Target: a bacterial dienelactone hydrolase family protein, possibly one domain of a longer chain.
Target sequence: MSRQDVSIPTPDGDARAFAFTPDEGRGPWPAVIMFMDAPAIRPALFEMAQRLASHGYYVLLPDMFWRVGPYEPVNLKEAFKDDESRRAFFGKFMSSTNPEKSMRDVRAFLDWLSDQPKARADNVGVTGYCMGGGIAFRAAGTYPDRIAAAAAFHPGNLATDAEDSPHLLAPYIKARVLVAGGDEDRSFDDAQKDRLAQALRVAGVKSEVTIYRGARHGYAPPDMPVYDREASERHWREMVALFDATLRQNQPA
Starting binder sequence: SDDEEEEIEDAFDEILRLMAAALDSGGDEASKQAVFDAYDAFNARYPYTLRGYFLSIFVEQLKAAPPSEAARENLEDILDNIFS

A model of the two together, with the target as the first chain:
């Protein structure tokens, strides 16, 4: 069994997470943290984390809504079936996390990875989808000495007018950065894409900021209605190439 | 704050009502534009909320009309459950 259910101590309590290792080999493997989209922990994310692990990575998939306590996997049809269910769902999760809480969580995840015999965590990769793309990007700017590669897929709001907009972290990023936005995505339009690319370029960050034309927000997970097989397979190739180029360069013989 | 949370909830509920109206109209352009305008205002004012991330998923579904038959059926199933 390549998945392990784990509990990670944080200053705010014990965070639920899932660790995935390759089926073959003994490790240690370079560590990657995979950040969930808003539909949260579910079988599609387990499949994606296992697929990434099969490329030779120790993958941590944390539940970013862990402060809520035990809950069943989100079922969007059930959560939106009526007003009562919708309000119960969002009332429960609405304030469970924010950028400050998520970055505190990321510190704990990085420290936990450093203690794992099978994880090489001196240079960690981060990747994320939608909401998780923002978390991955912020992590690269918040913990630049720990994170060597960051990828964000169909992210939202990376370069807004907000005082705490993620792109303002560009001067602190040491990681190589890959961003692949959704086409015609109102939460990450061409203006935000260009502003982000310029912030990274001015800061000297080795980066690629692109839009997968024809692929909509949510293109990567296979259980999403707008899943785009061609775009999702492209993201696999580009994400694995990024991590291979950044996290495997100093692997012991 | 309690006041900001109530504002977020009210704005979110209004966008869901607009989405239902757009579905009821069969996706006419004026109804869809009302959703997009309300989403843009919500996203600009509350850029990092759980509600905003879920809205972005549904906004993309609404943009996709007319999608493939399978995608349209899946969108209709999800949105029919909002107000059933």
């Amino acid at each position: 069994m390549s998945r392990q259910d784990v509990s990670i101590p944080t200053p705010d309590g014990d965070a639920r997470a899932f660790a995935f290792t390759p089926d073959e080999g003994r490790g240690p493997w370079p560590a990657v943290i995979m950040f969930m989209d808003a539909p949260a922990i579910r079988p599609a994310l387990f499949e994606m984390a296992q697929r990434l692990a099969s490329h030779g990575y120790y993958v941590l998939l944390p539940d970013m809504f862990w402060r809520v306590g035990p809950y069943e996997p989100v079922n969007l049809k059930e959560a939106f079936k009526d007003d009562e269910s919708r309000r119960a769902f969002f009332g429960k999760f609405m304030s469970s996390t924010n950028p400050e809480k998520s970055m505190r969580d990321v510190r704990a995840f990085l420290d936990w990875l450093s203690d794992q015999p099978k994880a090489r965590a001196d240079n960690v990769g981060v990747t994320g989808y939608c909401m998780g793309g923002g978390i991955a990007f912020r992590a690269a700017g918040t913990y630049p000495d720990r994170i060597a590669a960051a990828a964000a897929f169909h992210p939202g709001n990376l370069a807004t007018d907000a005082e705490d907009s993620p792109h303002l972290l560009a001067p602190y990023i040491k990681a190589r950065v890959l961003v692949a936005g959704g086409d015609e995505d109102r939460s990450f339009d061409d203006a935000q894409k260009d502003r982000l690319a310029q912030a990274l370029r001015v800061a000297g960050v080795k980066s690629e900021v692109t839009i997968y034309r024809g692929a909509r927000h949510g293109y990567a997970p296979p259980d999403m209605p707008v899943y785009d097989r061609e775009a999702s397979e492209r993201h696999w190739r580009e994400m694995v190439a990024l991590f291979d180029a950044t996290l495997r360069q100093n692997q012991p013989a | 704050s309690d006041d900001e949370e109530e504002e977020i909830e009210d704005a979110f509920d209004e966008i869901l009502r607009l989405m239902a109206a757009a579905l009821d109209s069969g996706g006419d352009e004026a109804s869809k534009q009302a959703v997009f305008d309300a989403y843009d205002a919500f996203n600009a004012r509350y850029p990092y909320t759980l509600r905003g991330y879920f809205l972005s998923i549904f906004v993309e579904q609404l943009k996709a009309a007319p999608p493939s038959e399978a995608a349209r059926e899946n969108l209709e199933d999800i949105l029919d459950n909002i107000f059933s």

Every structure and every outcome described here was computed; none was measured in an assay.

## Step 1: E5L, F12P, I82T

The mutations E5L, F12P and I82T were made together in the starting design, and the result ranked far worse, so the parent stayed as it was. In the parent, Glu5 in the binder's helix 1 only grazed the target's Met94. Phe12, further along the same helix, packed against the target's Arg86 and Phe90. Ile82, in the loop near the end of the chain, packed on the target's Phe80 and shared a backbone-to-backbone hydrogen bond with it. The model could not place the triple mutant with confidence, so its new contacts cannot be read. A likely contributor is Pro12, since proline fits poorly inside a helix, but the three changes were never separated.

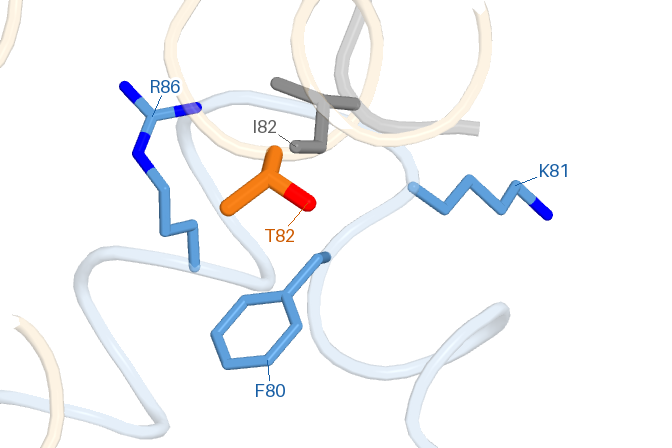
Close-up of I82T near the target's Phe80, Lys81 and Arg86, with the old side chain in gray, the new one in orange and the target's residues in blue. Only one of the repeated predictions is pictured each time, with dashes for its possible hydrogen bonds; some don't hold up in repeat predictions, and the text doesn't count them.

## Step 2: L50F, Y53E, F83P

With L50F, Y53E and F83P in place, the modelled interface improved by a large margin, and this design became the new parent. Positions 50 and 53 lie in the binder's helix 3. Leu50 had packed on the target's Phe65, Phe90 and Phe93; Phe50 kept all three and added Ala38, Phe89 and Met94. Tyr53 had packed on Cys130 and Met131. Glu53 gave up Cys130, kept Met131, added Ala38, and its side chain hydrogen-bonded to the backbone of Met131. Position 83 had no steady target contact before or after. Elsewhere, the binder's Lys63, Pro67 and Ala71 gained packing on the target's Arg216, Val226 and Pro225. The larger aromatic side chain at 50 probably suited its greasy, ring-rich surroundings, though its share of the gain is unknown.

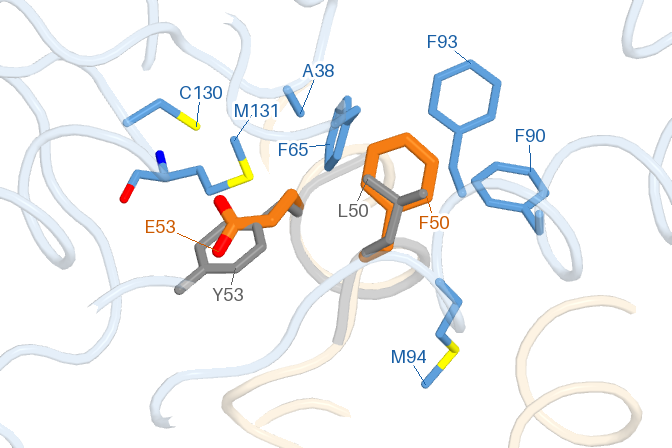
Close-up of L50F and Y53E among the target's Ala38, Phe65, Phe90, Phe93, Met94, Cys130 and Met131.

## Step 3: E9W, V59D, E60Q

E9W, V59D and E60Q were tested as a set; predicted affinity fell sharply, and the parent was kept. Glu9 in helix 1 had formed a salt bridge with the target's Arg87. In helix 3, Val59 packed on Arg186, while Glu60 packed on Arg216 and His217 and formed a salt bridge with Arg216, despite sitting near the like-charged Asp185. No trustworthy pose emerged for the mutant. Tryptophan and glutamine carry no charge, so the loss of two acids facing arginines may have hurt. The new acid at 59, near Arg186, evidently did not make up for it.

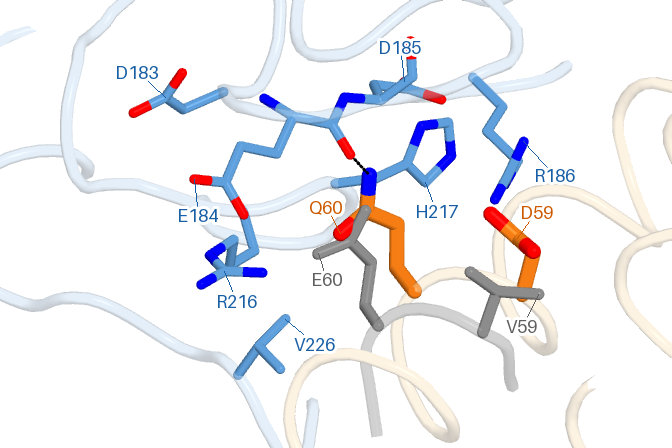
Close-up of E60Q and V59D near the target's Asp183, Glu184, Asp185, Arg186, Arg216, His217 and Val226.

## Step 4: I8L, N43G, Q61M

Combining I8L, N43G and Q61M gave a design that ranked far worse than the parent, which therefore stayed in place. Ile8 in helix 1 had no steady contact with the target. Asn43 in helix 2 made a hydrogen bond to the target's Asn157, and Gln61 in helix 3 packed on Pro225. The mutant's binding pose was too uncertain to interpret. Glycine has no side chain with which to replace asparagine's hydrogen bond, which offers one plausible reason for the drop.

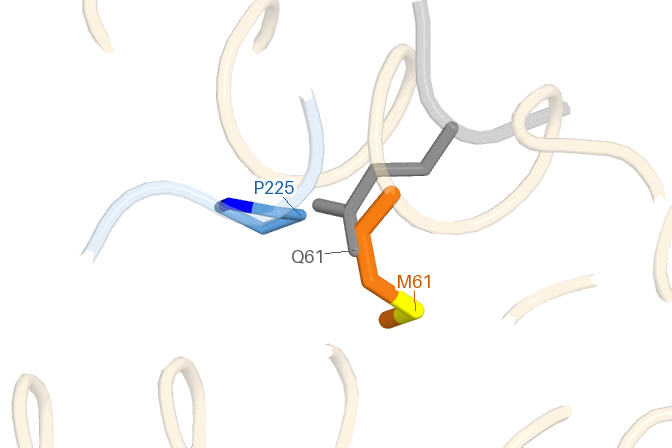
Close-up of Q61M beside the target's Pro225.

## Step 5: F54M, E60R

F54M and E60R, both in helix 3, were introduced together, and predicted binding was greatly reduced; the parent was unchanged. Phe54 had been surrounded by the target's Ala38, Pro39, Leu76, Phe89 and Phe90. Glu60 held its salt bridge with Arg216. Again the model gave no dependable placement. The E60R mutation reversed the charge opposite Arg216, so repulsion probably replaced attraction there, but the loss of the aromatic ring at 54 could have mattered as well.

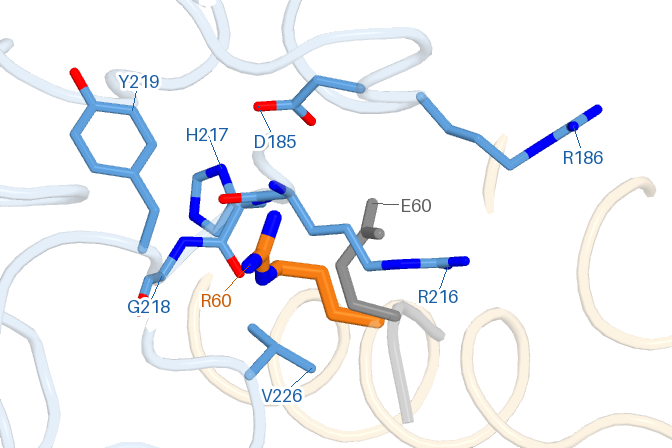
Close-up of E60R, laid onto the earlier design's pose, near the target's Asp185, Arg186, Arg216, His217, Gly218, Tyr219 and Val226.

## Step 6: Y39M, N81Y

The pair Y39M and N81Y ranked far worse, leaving the parent in place. Tyr39 in helix 2 had packed on the target's Arg186. The binder's Asn81, in the loop near the end of the chain, had packed on the target's Lys81 and used its side chain to hydrogen-bond to that residue's backbone. The mutant could not be docked with confidence. Methionine lacks the aromatic ring that tyrosine can set against a positively charged arginine, a possible but untested reason.

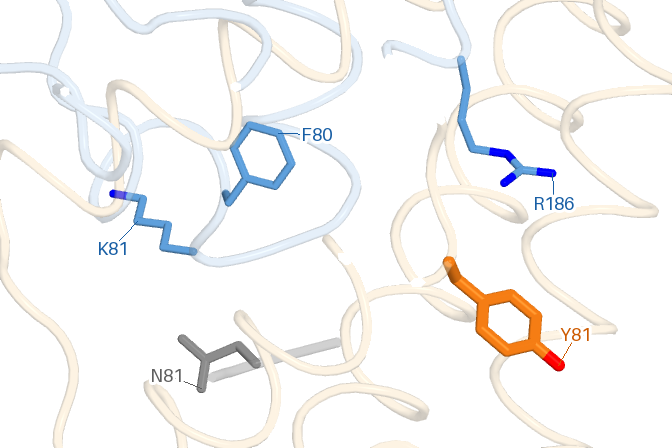
Close-up of N81Y, laid onto the earlier design's pose, near the target's Phe80, Lys81 and Arg186.

## Step 7: S56A, K63A

S56A and K63A, both in helix 3, were made together, and the modelled interface improved; this design became the new parent. On paper the change looks like a loss. Ser56 had hydrogen-bonded to the target's His217, and the side chain of Lys63 to the backbone of Glu184. Both alanines made only slight contact, and packing by the binder's Pro67 and Ala71 disappeared too. In exchange, Glu60 added a side-chain hydrogen bond to the backbone of His217, and Ala64 packed on Arg216. Lys63 had also sat near Arg216, so removing one of two neighboring positive charges may explain the gain. Counting hydrogen bonds alone would have missed this.

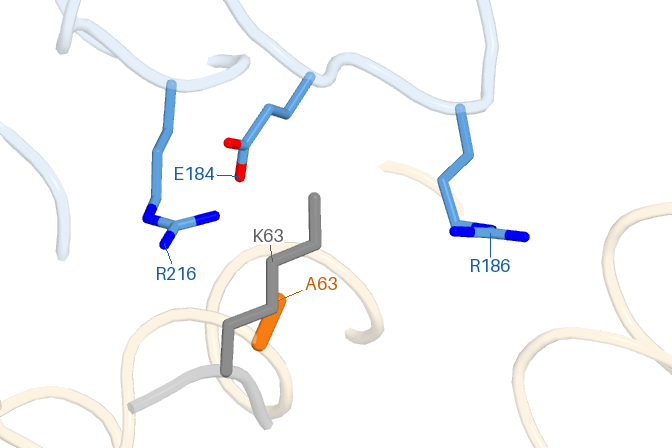
Close-up of K63A near the target's Glu184, Arg186 and Arg216.

## Step 8: E9D, N43K, I82T

When E9D, N43K and I82T were combined, the design ranked far worse, and the parent was retained. Asp9 only skimmed Arg87, where Glu9 had formed a salt bridge. Lys43 had faint contact with Asn157 and Ser187 in place of asparagine's hydrogen bond, and Thr82 lost Ile82's light touch on Arg86. Packing also vanished between the binder's Phe12 and the target's Phe80, Tyr39 and Ser187, and Pro47 and Asn157. Aspartate has the same charge as glutamate but is shorter, so reach may have been the problem at position 9.

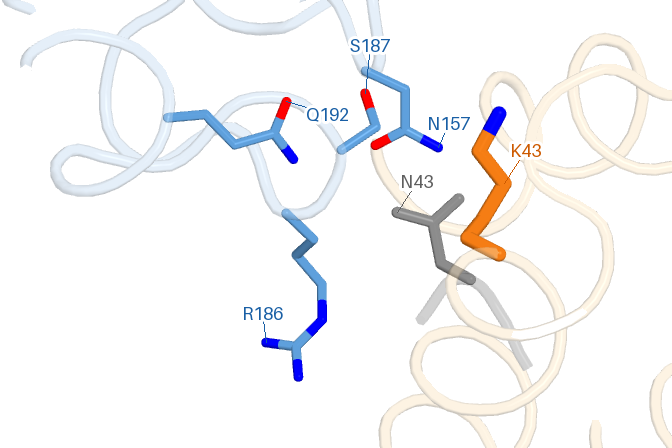
Close-up of N43K near the target's Asn157, Arg186, Ser187 and Gln192.

## Step 9: P47E, R51F, E60N

For P47E, R51F and E60N together, predicted affinity fell, though less drastically than in the previous step; the parent stood. Pro47, in the loop before helix 3, had packed on Asn157 and hydrogen-bonded to it through its own backbone. Glu47 instead lay near the target's acidic Glu163 and Asp164, where like charges probably repelled. The neighboring Tyr48 lost its contacts with Asn157 and its hydrogen bond to Thr160, while picking up Asn98, Pro99 and a backbone hydrogen bond to Asp164. Phe51 kept Phe90 and added Met94. Asn60 lost the Arg216 salt bridge but gained hydrogen bonds to Asp185 and the backbone of Arg186.

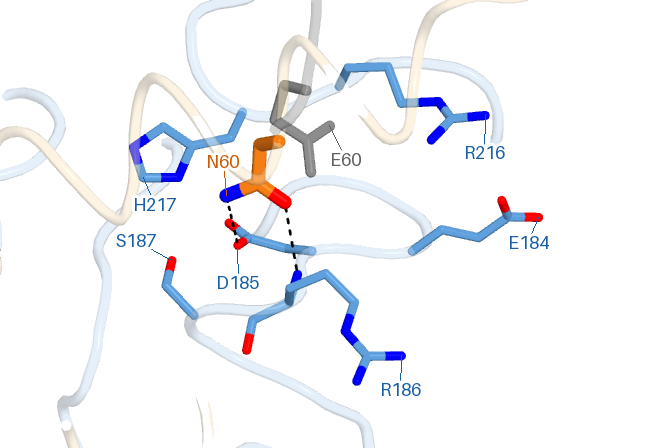
Close-up of E60N near the target's Glu184, Asp185, Arg186, Ser187, Arg216 and His217.

## Step 10: F36L, N81Q

F36L and N81Q produced a design that ranked far worse, so the parent carried on. Leu36, in helix 2, still packed on Arg186 as Phe36 had. Gln81 packed on the target's Phe80 and lost both the packing on Lys81 and the hydrogen bond to its backbone. The binder's Glu5, Phe12 and Tyr39 each lost a contact, while Thr49, Phe54 and Glu60 each gained one. These modest exchanges do not account for so large a drop.

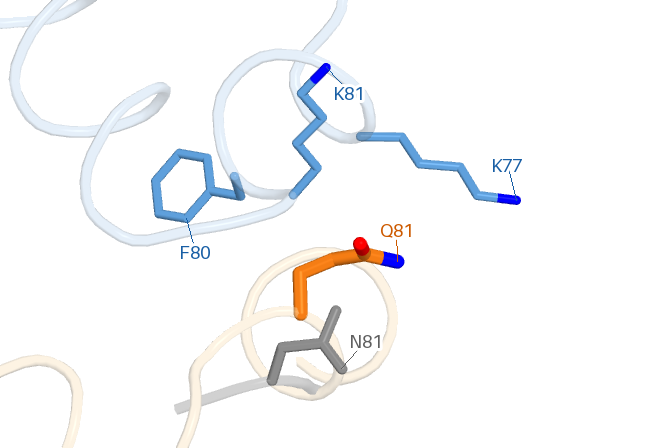
Close-up of N81Q near the target's Lys77, Phe80 and Lys81.

## Step 11: F12A, F54Y, A64L

F12A, F54Y and A64L were applied at once, and predicted binding was far weaker than for the parent, which was kept. Phe12 had packed on the target's Phe80 and Phe90, Phe54 on its greasy cluster from Ala38 to Phe90, and Ala64 on Arg216. The model settled on no reliable pose. Tyrosine keeps the ring of phenylalanine but adds a polar hydroxyl, which may be unwelcome in the nonpolar surroundings of position 54. The much smaller Ala12 is an equally possible cause.

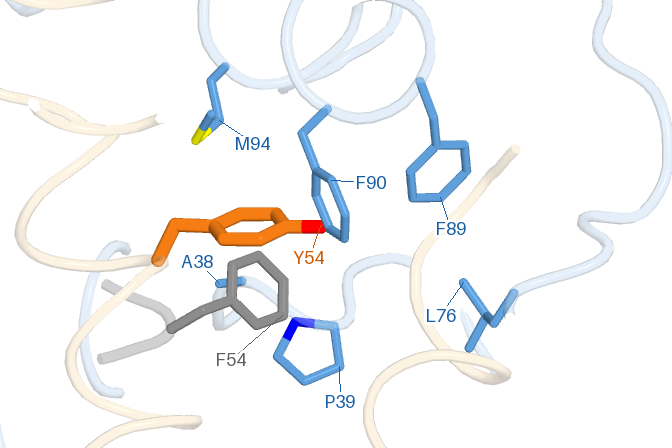
Close-up of F54Y among the target's Ala38, Pro39, Leu76, Phe89, Phe90 and Met94.

## Step 12: F12L, D13E

The helix 1 mutations F12L and D13E gave a design that ranked far worse, and the parent remained. Leu12 kept Phe90 but lost Phe80. Asp13 had formed salt bridges with both Arg86 and Arg87; Glu13 kept only the one with Arg86. Phe50 also shifted, losing Ala38 while gaining Thr97 and Met131. With the charge at 13 unchanged, the difference in side-chain length is a reasonable suspect, alongside the loss of the ring at 12.

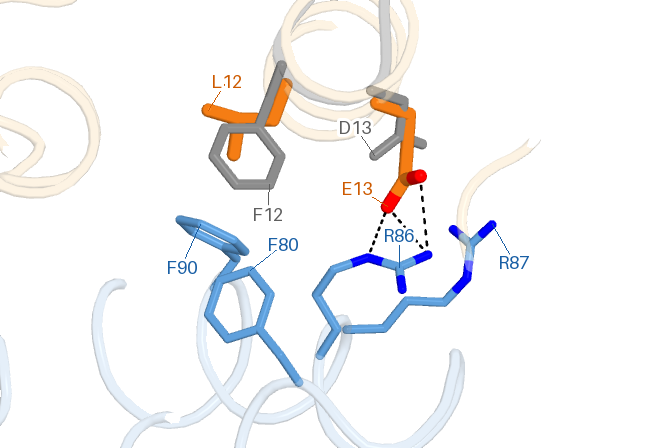
Close-up of D13E and F12L near the target's Phe80, Arg86, Arg87 and Phe90.

## Step 13: F12W, D77W, I78V

F12W, D77W and I78V were combined, and the modelled interface deteriorated badly; the parent did not change. Trp12 packed on Phe90 and Met94 but not Phe80. In helix 4, the binder's Asp77 had formed a salt bridge with the target's Lys77. Trp77 turned instead to Pro39, Asp223, Met224 and Pro225, with a side-chain hydrogen bond to the backbone of Asp223. Val78 lost Ile78's packing on Leu76 and Phe80, perhaps because it is smaller. The new contacts at 77 did not offset the combined losses.

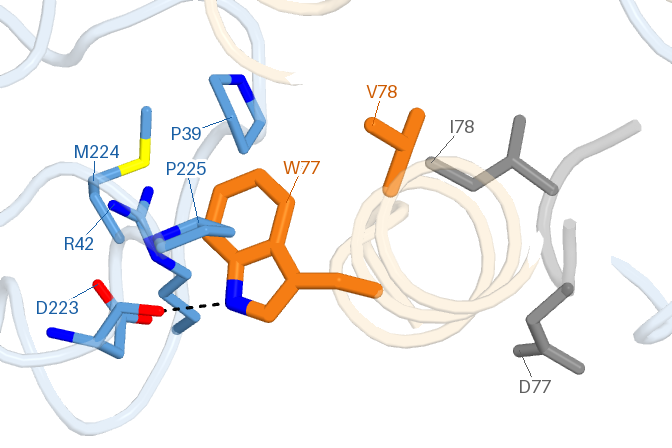
Close-up of D77W and I78V, with the old binder laid onto the new pose, near the target's Pro39, Arg42, Asp223, Met224 and Pro225.

## Step 14: R51P, E60S

R51P and E60S, both in helix 3, ranked worse as a pair, and the parent was kept. Pro51 still packed on Phe90 and added Met94. Ser60 preserved the hydrogen bond to the backbone of His217 but lost the salt bridge and packing with Arg216, and Ala64 lost its packing there too. Serine is neutral, so the missing negative charge opposite Arg216 is a likely factor, even though it also removed the like-charge contact with Asp185.

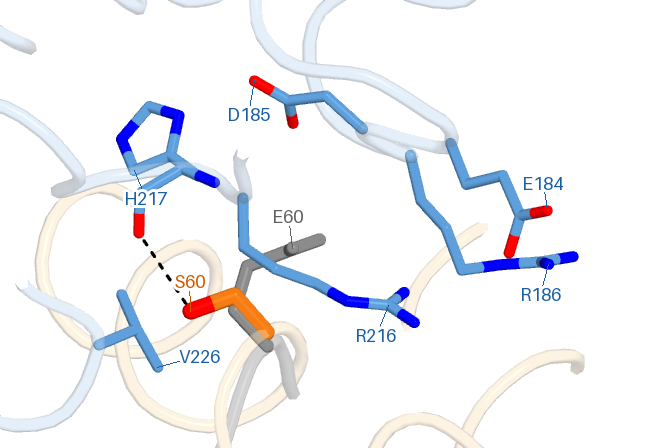
Close-up of E60S near the target's Glu184, Asp185, Arg186, Arg216, His217 and Val226.

## Step 15: F36I, E53T, A56E

F36I, E53T and A56E together ranked far worse than the parent, which stayed in place. Ile36 scarcely met Arg186. Thr53 still packed on Ala38 and Met131 but lost the hydrogen bond to Met131's backbone. Glu56 gained a hydrogen bond to Ser187 and packed on it and His217, yet it sat close to Asp185, where like charges probably repelled. Phe54 also lost Pro39 and Phe89.

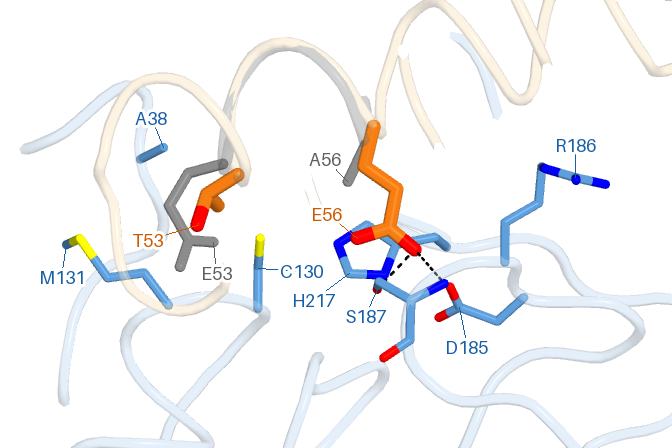
Close-up of A56E and E53T near the target's Ala38, Cys130, Met131, Asp185, Arg186, Ser187 and His217.

## The best design

The overall best was the design from step 7, which carried L50F, Y53E, F83P, S56A and K63A and ranked far better than the start.
Final binder sequence: SDDEEEEIEDAFDEILRLMAAALDSGGDEASKQAVFDAYDAFNARYPYTFRGEFLAIFVEQLAAAPPSEAARENLEDILDNIPS

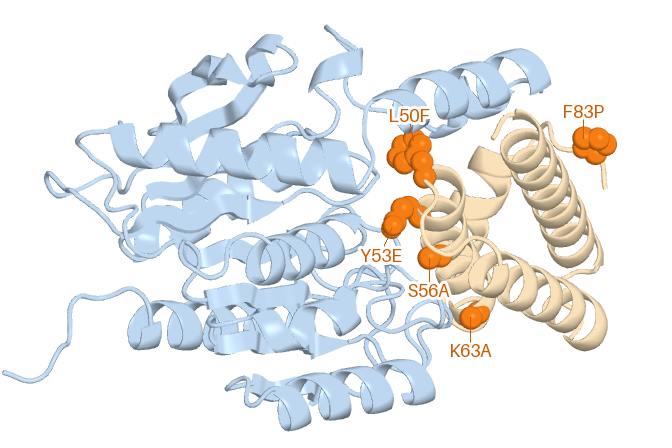
The whole final complex, with the target in pale blue, the binder in pale orange and the side chains that differ from the start as orange spheres.

## What this target wants from a binder

The predictions favored a greasy, aromatic core flanked by well-placed acids. Because mutations always came in groups, each lesson below is a tendency, not a proven single effect.

In the core, the binder's Phe50 and Phe54 filled the nonpolar region around the target's Ala38, Phe89 and Phe90, and Phe12 covered Phe80 and Phe90. Every set that replaced Phe12 or Phe54 lost, whether the newcomer was smaller, larger or more polar. Phe36 and Tyr39 on Arg186 also appeared in losing sets when replaced by nonaromatic residues.

Around that core, the predictions favored negative charge facing the target's arginines: Glu9 and Asp13 toward Arg86 and Arg87, and Glu60 toward Arg216. Length seemed to matter as well as charge at 9 and 13. No substitute for Glu60 kept its charge, and none was in a winning set. Glu53 did best where it could hydrogen-bond to Met131's backbone, and Asn43 and Asn81 were best left as asparagine.

The patterns to avoid were a positive charge near Arg216, extra acids near Asp185 or near Glu163 and Asp164, and proline inside the helices. Small alanines at 56 and 63 were favored as a pair, a reminder that giving up a hydrogen bond can still go with a better predicted interface.